# Nanobody variants against a CGNR zinc finger protein

The target is a zinc finger CGNR domain-containing protein from Pseudonocardiaceae, and the sequence used may be just one domain.

Target sequence: MPEPLPVELMNTVRPDGDVLDDAWLHAADLPGPVDLGQLRDLRRALRRLAADATEDPRAPVDPMSRPAALAVLNVLAEQAQARLIWPDGGPPERTLHGPAAGVIATMGLELLAGAERRRLRACLAPNCVLYFVKEHTRREWCSPSCGNRARVARHYQRHRQD

Starting nanobody (VHH): DVQLVESGGGLVQPGGSLRLSCAASGFISSILAMGWFRQAPGKEREFIGSIRVRKGNIFYAVSEKGRFTISRDNSKNTLYLQMNSLRPEDTAVYYCAANARRGRLRDRYWGQGTLVTVSS

The predicted pose of the binder on its target:
């Protein structure tokens, strides 16, 4: 299962650079019209709020306040509208319509306001900057590679103490 | 993991044409999109365009002027870049990239690049 789209957007900030670009946008097949500047503003706001939601000890020195991040999130979320569709022979579905930043902002709002917030984690592997949704109680890292880096770091610390 | 190998670079005169290839191998089923970038000396890496593997939609960077065409051979897992009416400013290292899933993440994989030199 992939991470939720707002978390995928947050994770375009990588330890080795920013991967939020036209190639990423094309691969992501985002809903609605895309404004890269709005997505960058949204990403910054989502990461600022995720740092609070996860009590992230590695939170960057970002001057953006929680009220400013909330304002950005809420303004962008207003650009999307929920609609109900009812396909023949199937159950009704809620869909979100609007610019990509609005749709993703609404999804991020729902993540942070809902039960899934309690599963949101900062990945604390050495040099990681990512967030993830802990889909199972034993998941500690955003990826197996981050888990391996953490185990290597613990091994190195143990040998120093011995 | 996904491995990408570019080929087809070289020296070409202004006005000439060149076709680059990028063969993908490894965990091919994880690839969502493939694309081309280039990096001229002293400049940042520049996106040219990409193709979604399953849907086949092609997207070109806004700055692209229609001299380059992207295509893909699904049976060979090979991405192509056809470059026409080449100019000296097209001189760059051309990189193939793939956006693919690794577990729950989206990662980008890069080839090592192929040098294109446009010179009289």

The site includes the target's N-terminus, its partly helical D21–D29 stretch, and residues between L130 and S145. Numbering runs sequentially along each chain and follows no antibody scheme.

All structures and binding outcomes here are computed, not measured. Each round is compared with the parent, the best design so far, and every change is on the binder.

## Round 1: R106Y

R106Y on the binder lowers predicted binding relative to the parent. In CDR3, R106 forms a salt bridge with target E8, rests against target A28 and hydrogen-bonds through its backbone to target R14. The variant has no reliably modelled complex, perhaps because a rigid aromatic ring fits poorly here. R106 stays.

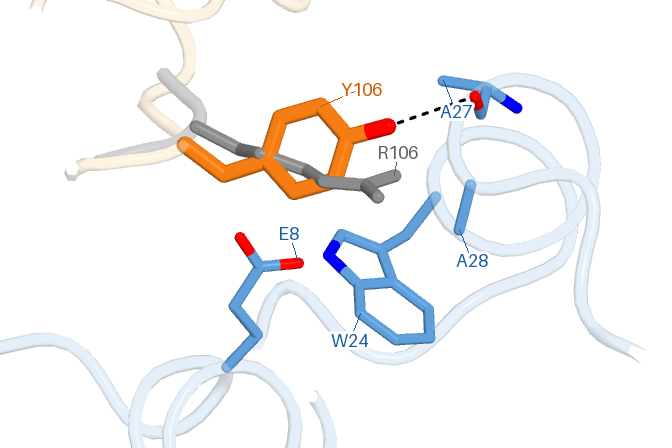
R106Y, with the old side chain in gray, the new one in orange, and target E8, W24, A27 and A28 in blue. These views use one predicted model apiece and draw its polar contacts as dashes; a bond that most other predictions lack is treated as absent in the text.

## Round 2: N57D

Should N57D be made, recognition of the target is predicted to improve. N57 in CDR2 only grazes target H26, whereas D57 hydrogen-bonds to it. A carboxylate is probably the better acceptor for the histidine ring. N57D is carried forward.

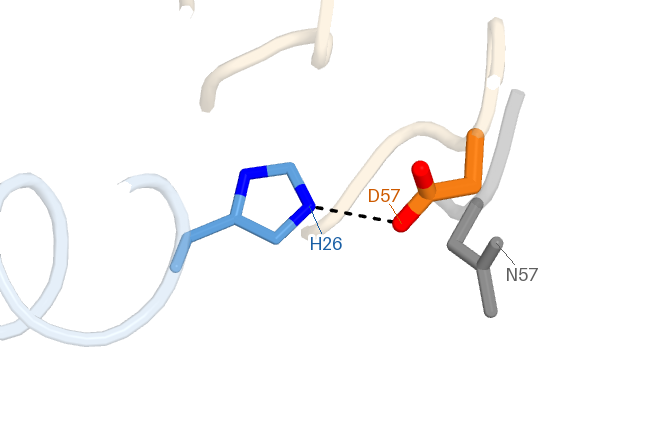
N57D beside target H26.

## Round 3: L105D

The binder bearing L105D is expected to stick about as well as the parent. This CDR3 position gives up packing against target L130 and S143 and gains a salt bridge with target R14. The loss and the gain may roughly cancel. The parent keeps L105.

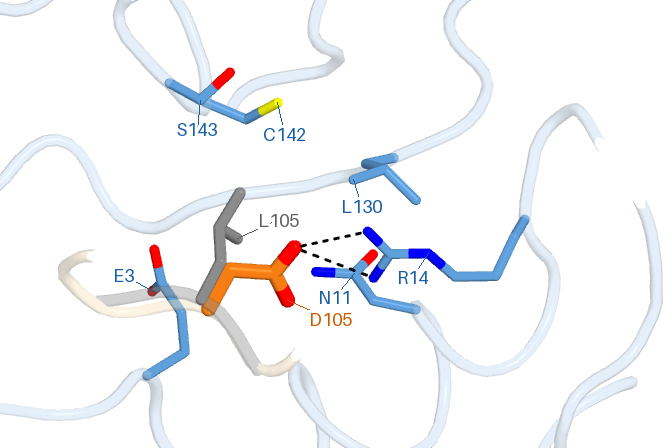
L105D with target R14, L130, C142 and S143.

## Round 4: R104F

Adding R104F should make predicted binding much weaker. R104 in CDR3 lies against target M1, P2, E3 and E135 and pairs with the glutamates, despite the positive target R139 nearby. Phenylalanine cannot form these salt bridges, which may be why the variant cannot be placed with confidence. The change is dropped.

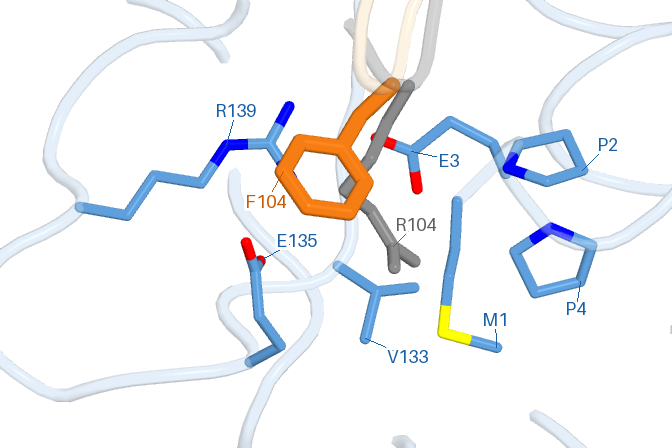
R104F with target M1, P2, E3, E135 and R139.

## Round 5: R104Q

R104Q sends predicted binding far below the parent's, again without a dependable model of the complex. Glutamine is polar and flexible, but neutral and shorter than arginine. Polarity alone seems insufficient beside target E3 and E135, and R104 stays.

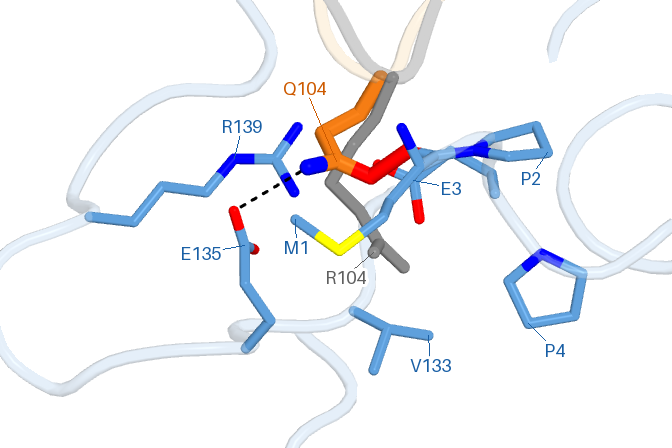
R104Q with target M1, P2, E3, E135 and R139.

## Round 6: R52T

With R52T, recognition is predicted to deteriorate sharply. R52 in CDR2 lies along target H26 and D29 and forms a salt bridge with the aspartate. The variant's placement is uncertain, but threonine plausibly lacks the reach and charge for this role. R52 is retained.

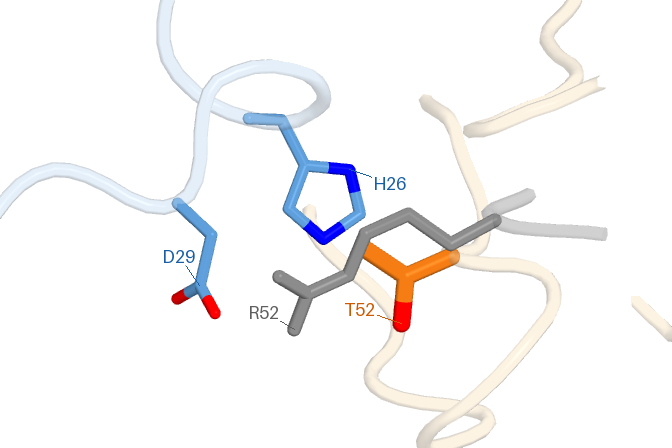
R52T with target H26 and D29.

## Round 7: R108N

The binder bearing R108N is expected to stick far worse than the parent. R108 in CDR3 pairs with target D21, and no convincing complex emerges with asparagine in its place. Losing that salt bridge is the likely cost. The parent is unchanged.

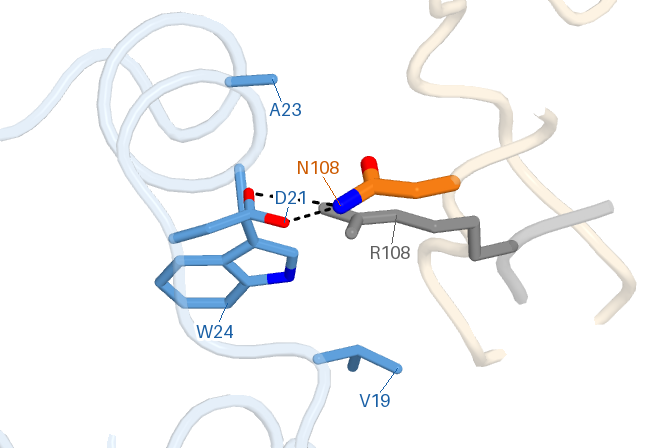
R108N with target V19, D21, A23 and W24.

## Round 8: I51V/R52K

Adding I51V/R52K should make modelled binding much weaker. I51 hardly meets target H26, while R52 engages target H26 and D29; the variant's contacts cannot be read reliably. Lysine keeps the charge, so arginine's longer reach or flat guanidinium group may matter, although I51V could share the blame. Neither change is kept.

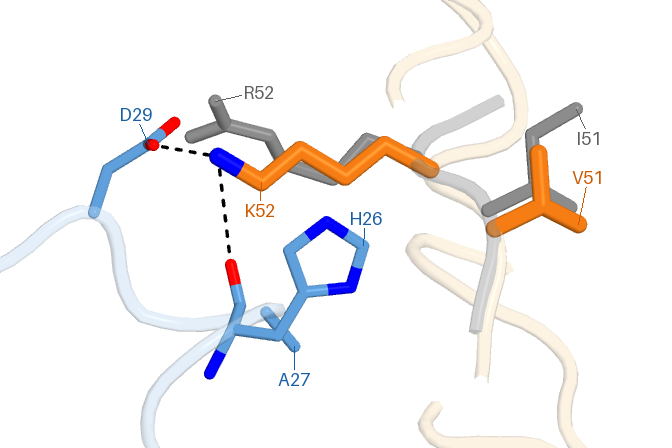
I51V/R52K with target H26, A27 and D29.

## Round 9: F59T/R102D

F59T/R102D raises predicted binding over the parent. In CDR2, T59 still touches target H26 but loses the phenylalanine's contact with target D22. In CDR3, R102 hydrogen-bonds to target S143 but sits near the like-charged target R14. D102 instead nestles against target S143 and hydrogen-bonds to it and to target S145. R52 also gains contact with target A27.

Relieved repulsion and better serine bonding could explain the gain, but neither change is tested alone. Both are carried forward.

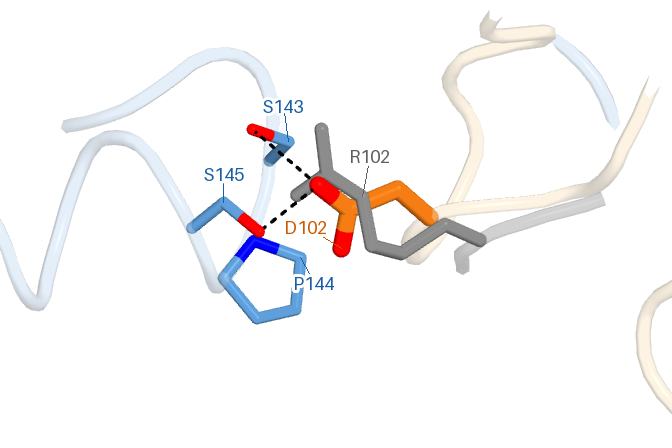
R102D with target S143, P144 and S145.

## Round 10: S50T

Should S50T be made, recognition is expected to deteriorate. T50 in CDR2 keeps serine's hydrogen bond to target H26 and adds contact with target A23, but binder A33 loses touch with target A27. The extra methyl group may nudge the target helix out of a close fit. S50 stays.

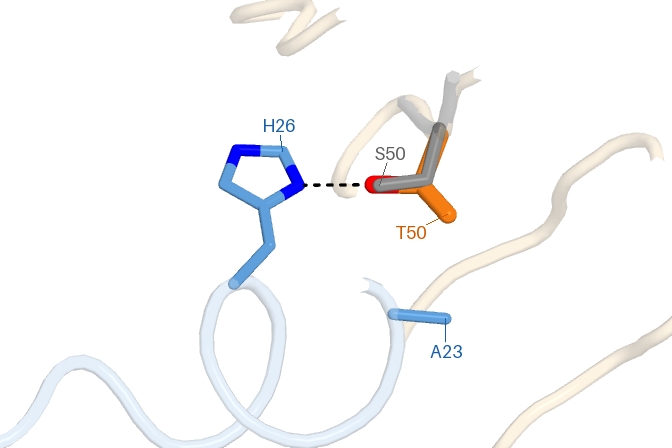
S50T with target A23 and H26.

## Round 11: I58T/D102E

The binder bearing I58T/D102E is predicted to stick about as well as the parent. Position 58 in CDR2 only brushes target H26 either way. E102 lies across target S143, P144 and S145 and hydrogen-bonds to the last of these. The hydrogen bond to target S143 disappears, as does R52's contact with target A27. The exchange appears even, and neither change is kept.

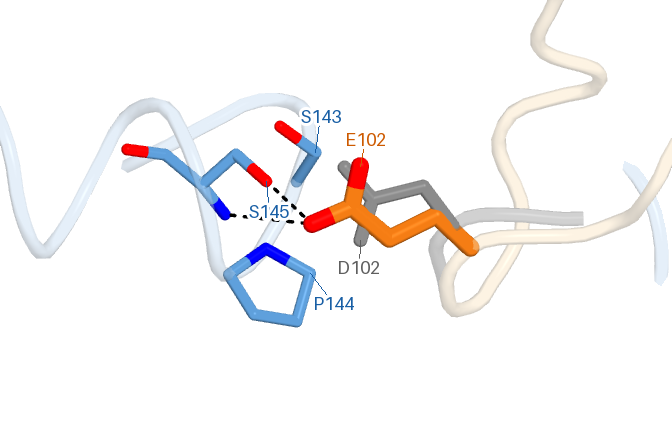
D102E with target S143, P144 and S145.

## Round 12: R106M

Adding R106M should make predicted binding much tighter. M106 settles against target A27 and A28, giving up arginine's salt bridge with target E8, backbone hydrogen bond to target R14 and contact with target W24. R52 also loses contact with target A27.

The contacts alone do not explain so large a gain. A flexible, nonpolar chain may suit these alanines better than either arginine or the rigid tyrosine of round 1. R106M is carried forward.

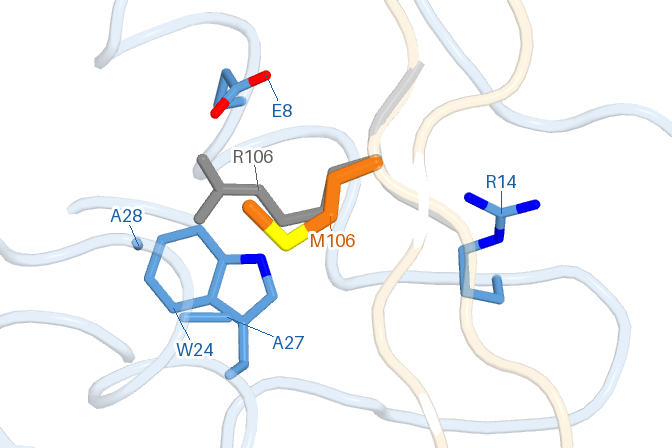
R106M with target E8, R14, W24, A27 and A28.

## Round 13: I51T

I51T leaves predicted binding about level with the parent. Both side chains make only marginal contact with target H26, so the interface probably changes little. I51 stays.

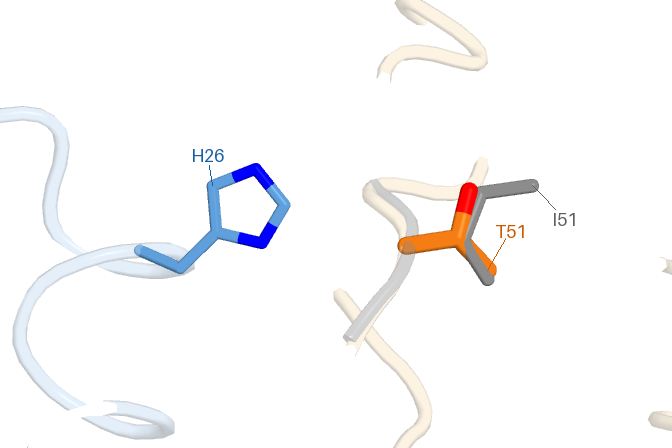
I51T beside target H26.

## Round 14: R101P

With R101P, recognition is predicted to deteriorate. R101 in CDR3 rests on target P2 and forms a salt bridge with target E8, whereas proline makes no consistent contact. M106 also loses target A28, although R104 gains a backbone hydrogen bond with target E3. Besides removing a charge, proline may reshape the loop. The change is dropped.

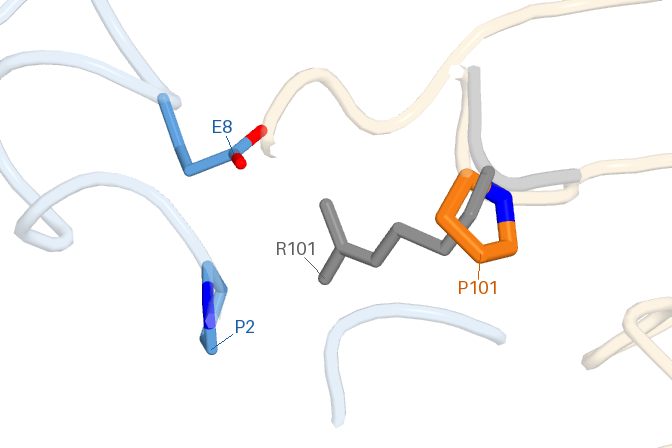
R101P with target P2 and E8.

## Round 15: I58F/M106G

The binder bearing I58F/M106G is expected to stick far worse than the parent, and its complex cannot be modelled with confidence. Glycine has no side chain to cover target A27 and A28 and may loosen CDR3. I58 scarcely touches target H26, but a bulkier ring there could also contribute. Neither change is kept.

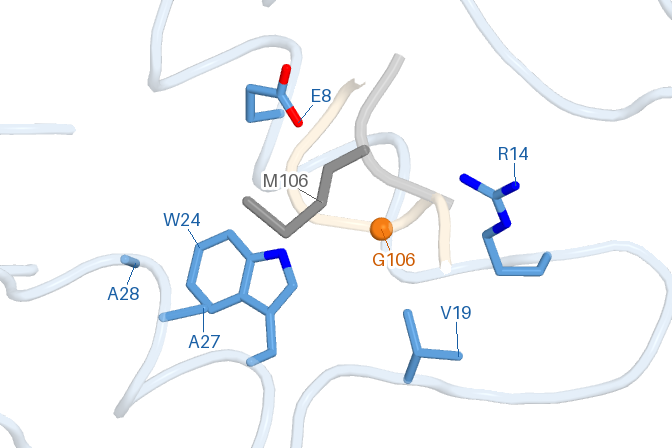
M106G with target W24, A27 and A28.

## Round 16: R52H/R104Y

Adding R52H/R104Y should make computed binding weaker. H52 still lies against target H26 but loses the hydrogen bond to it and all contact with target D29. Y104 keeps arginine's packing partners and adds target R139, yet lacks the salt bridges with target E3 and E135 and the hydrogen bonds to the backbone of target M1 and P2. Packing apparently cannot replace these polar contacts, though the cost cannot be divided between the changes. The parent stands.

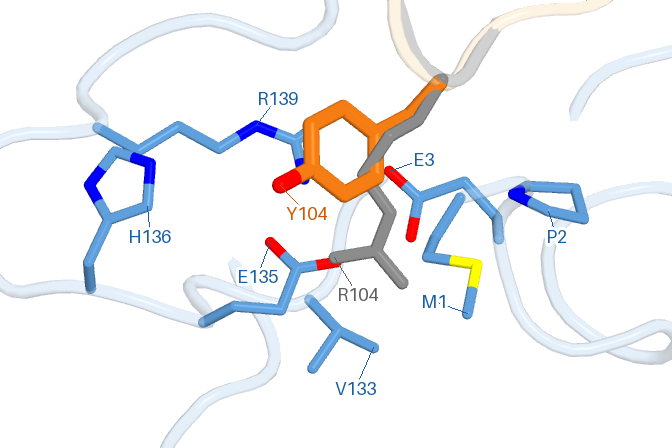
R104Y with target M1, P2, E3, E135 and R139.

## The best design

The best design comes from round 12 and carries N57D/F59T/R102D/M106 in place of the starting residues. Its predicted binding is far better than the starting nanobody's, and its interface is modelled with confidence.

Final sequence: DVQLVESGGGLVQPGGSLRLSCAASGFISSILAMGWFRQAPGKEREFIGSIRVRKGDITYAVSEKGRFTISRDNSKNTLYLQMNSLRPEDTAVYYCAANARDGRLMDRYWGQGTLVTVSS

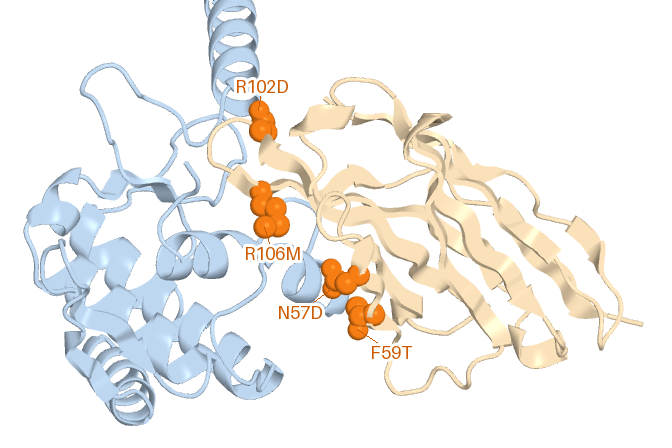
The final complex, with the target in pale blue, the binder in pale orange, and side chains that differ from the start as orange spheres.

## What this target wants from a binder

The predictions favor arginines facing the target's acidic residues: R52 at target D29, R101 at target E8, R104 at target E3 and E135, and R108 at target D21. Position 106 does best with flexible, nonpolar methionine against target A27 and A28.

Around target H26, the models favor small hydrogen-bonding residues, S50 and D57. An acidic residue at 102 appears to suit target S143 and S145, though it is only tested alongside other changes. Threonine at 51 and aspartate at 105 are tolerated without benefit.

The predictions argue against replacing the arginines at 52, 101, 104 and 108, enlarging S50 to threonine, or putting tyrosine, and probably glycine, at 106.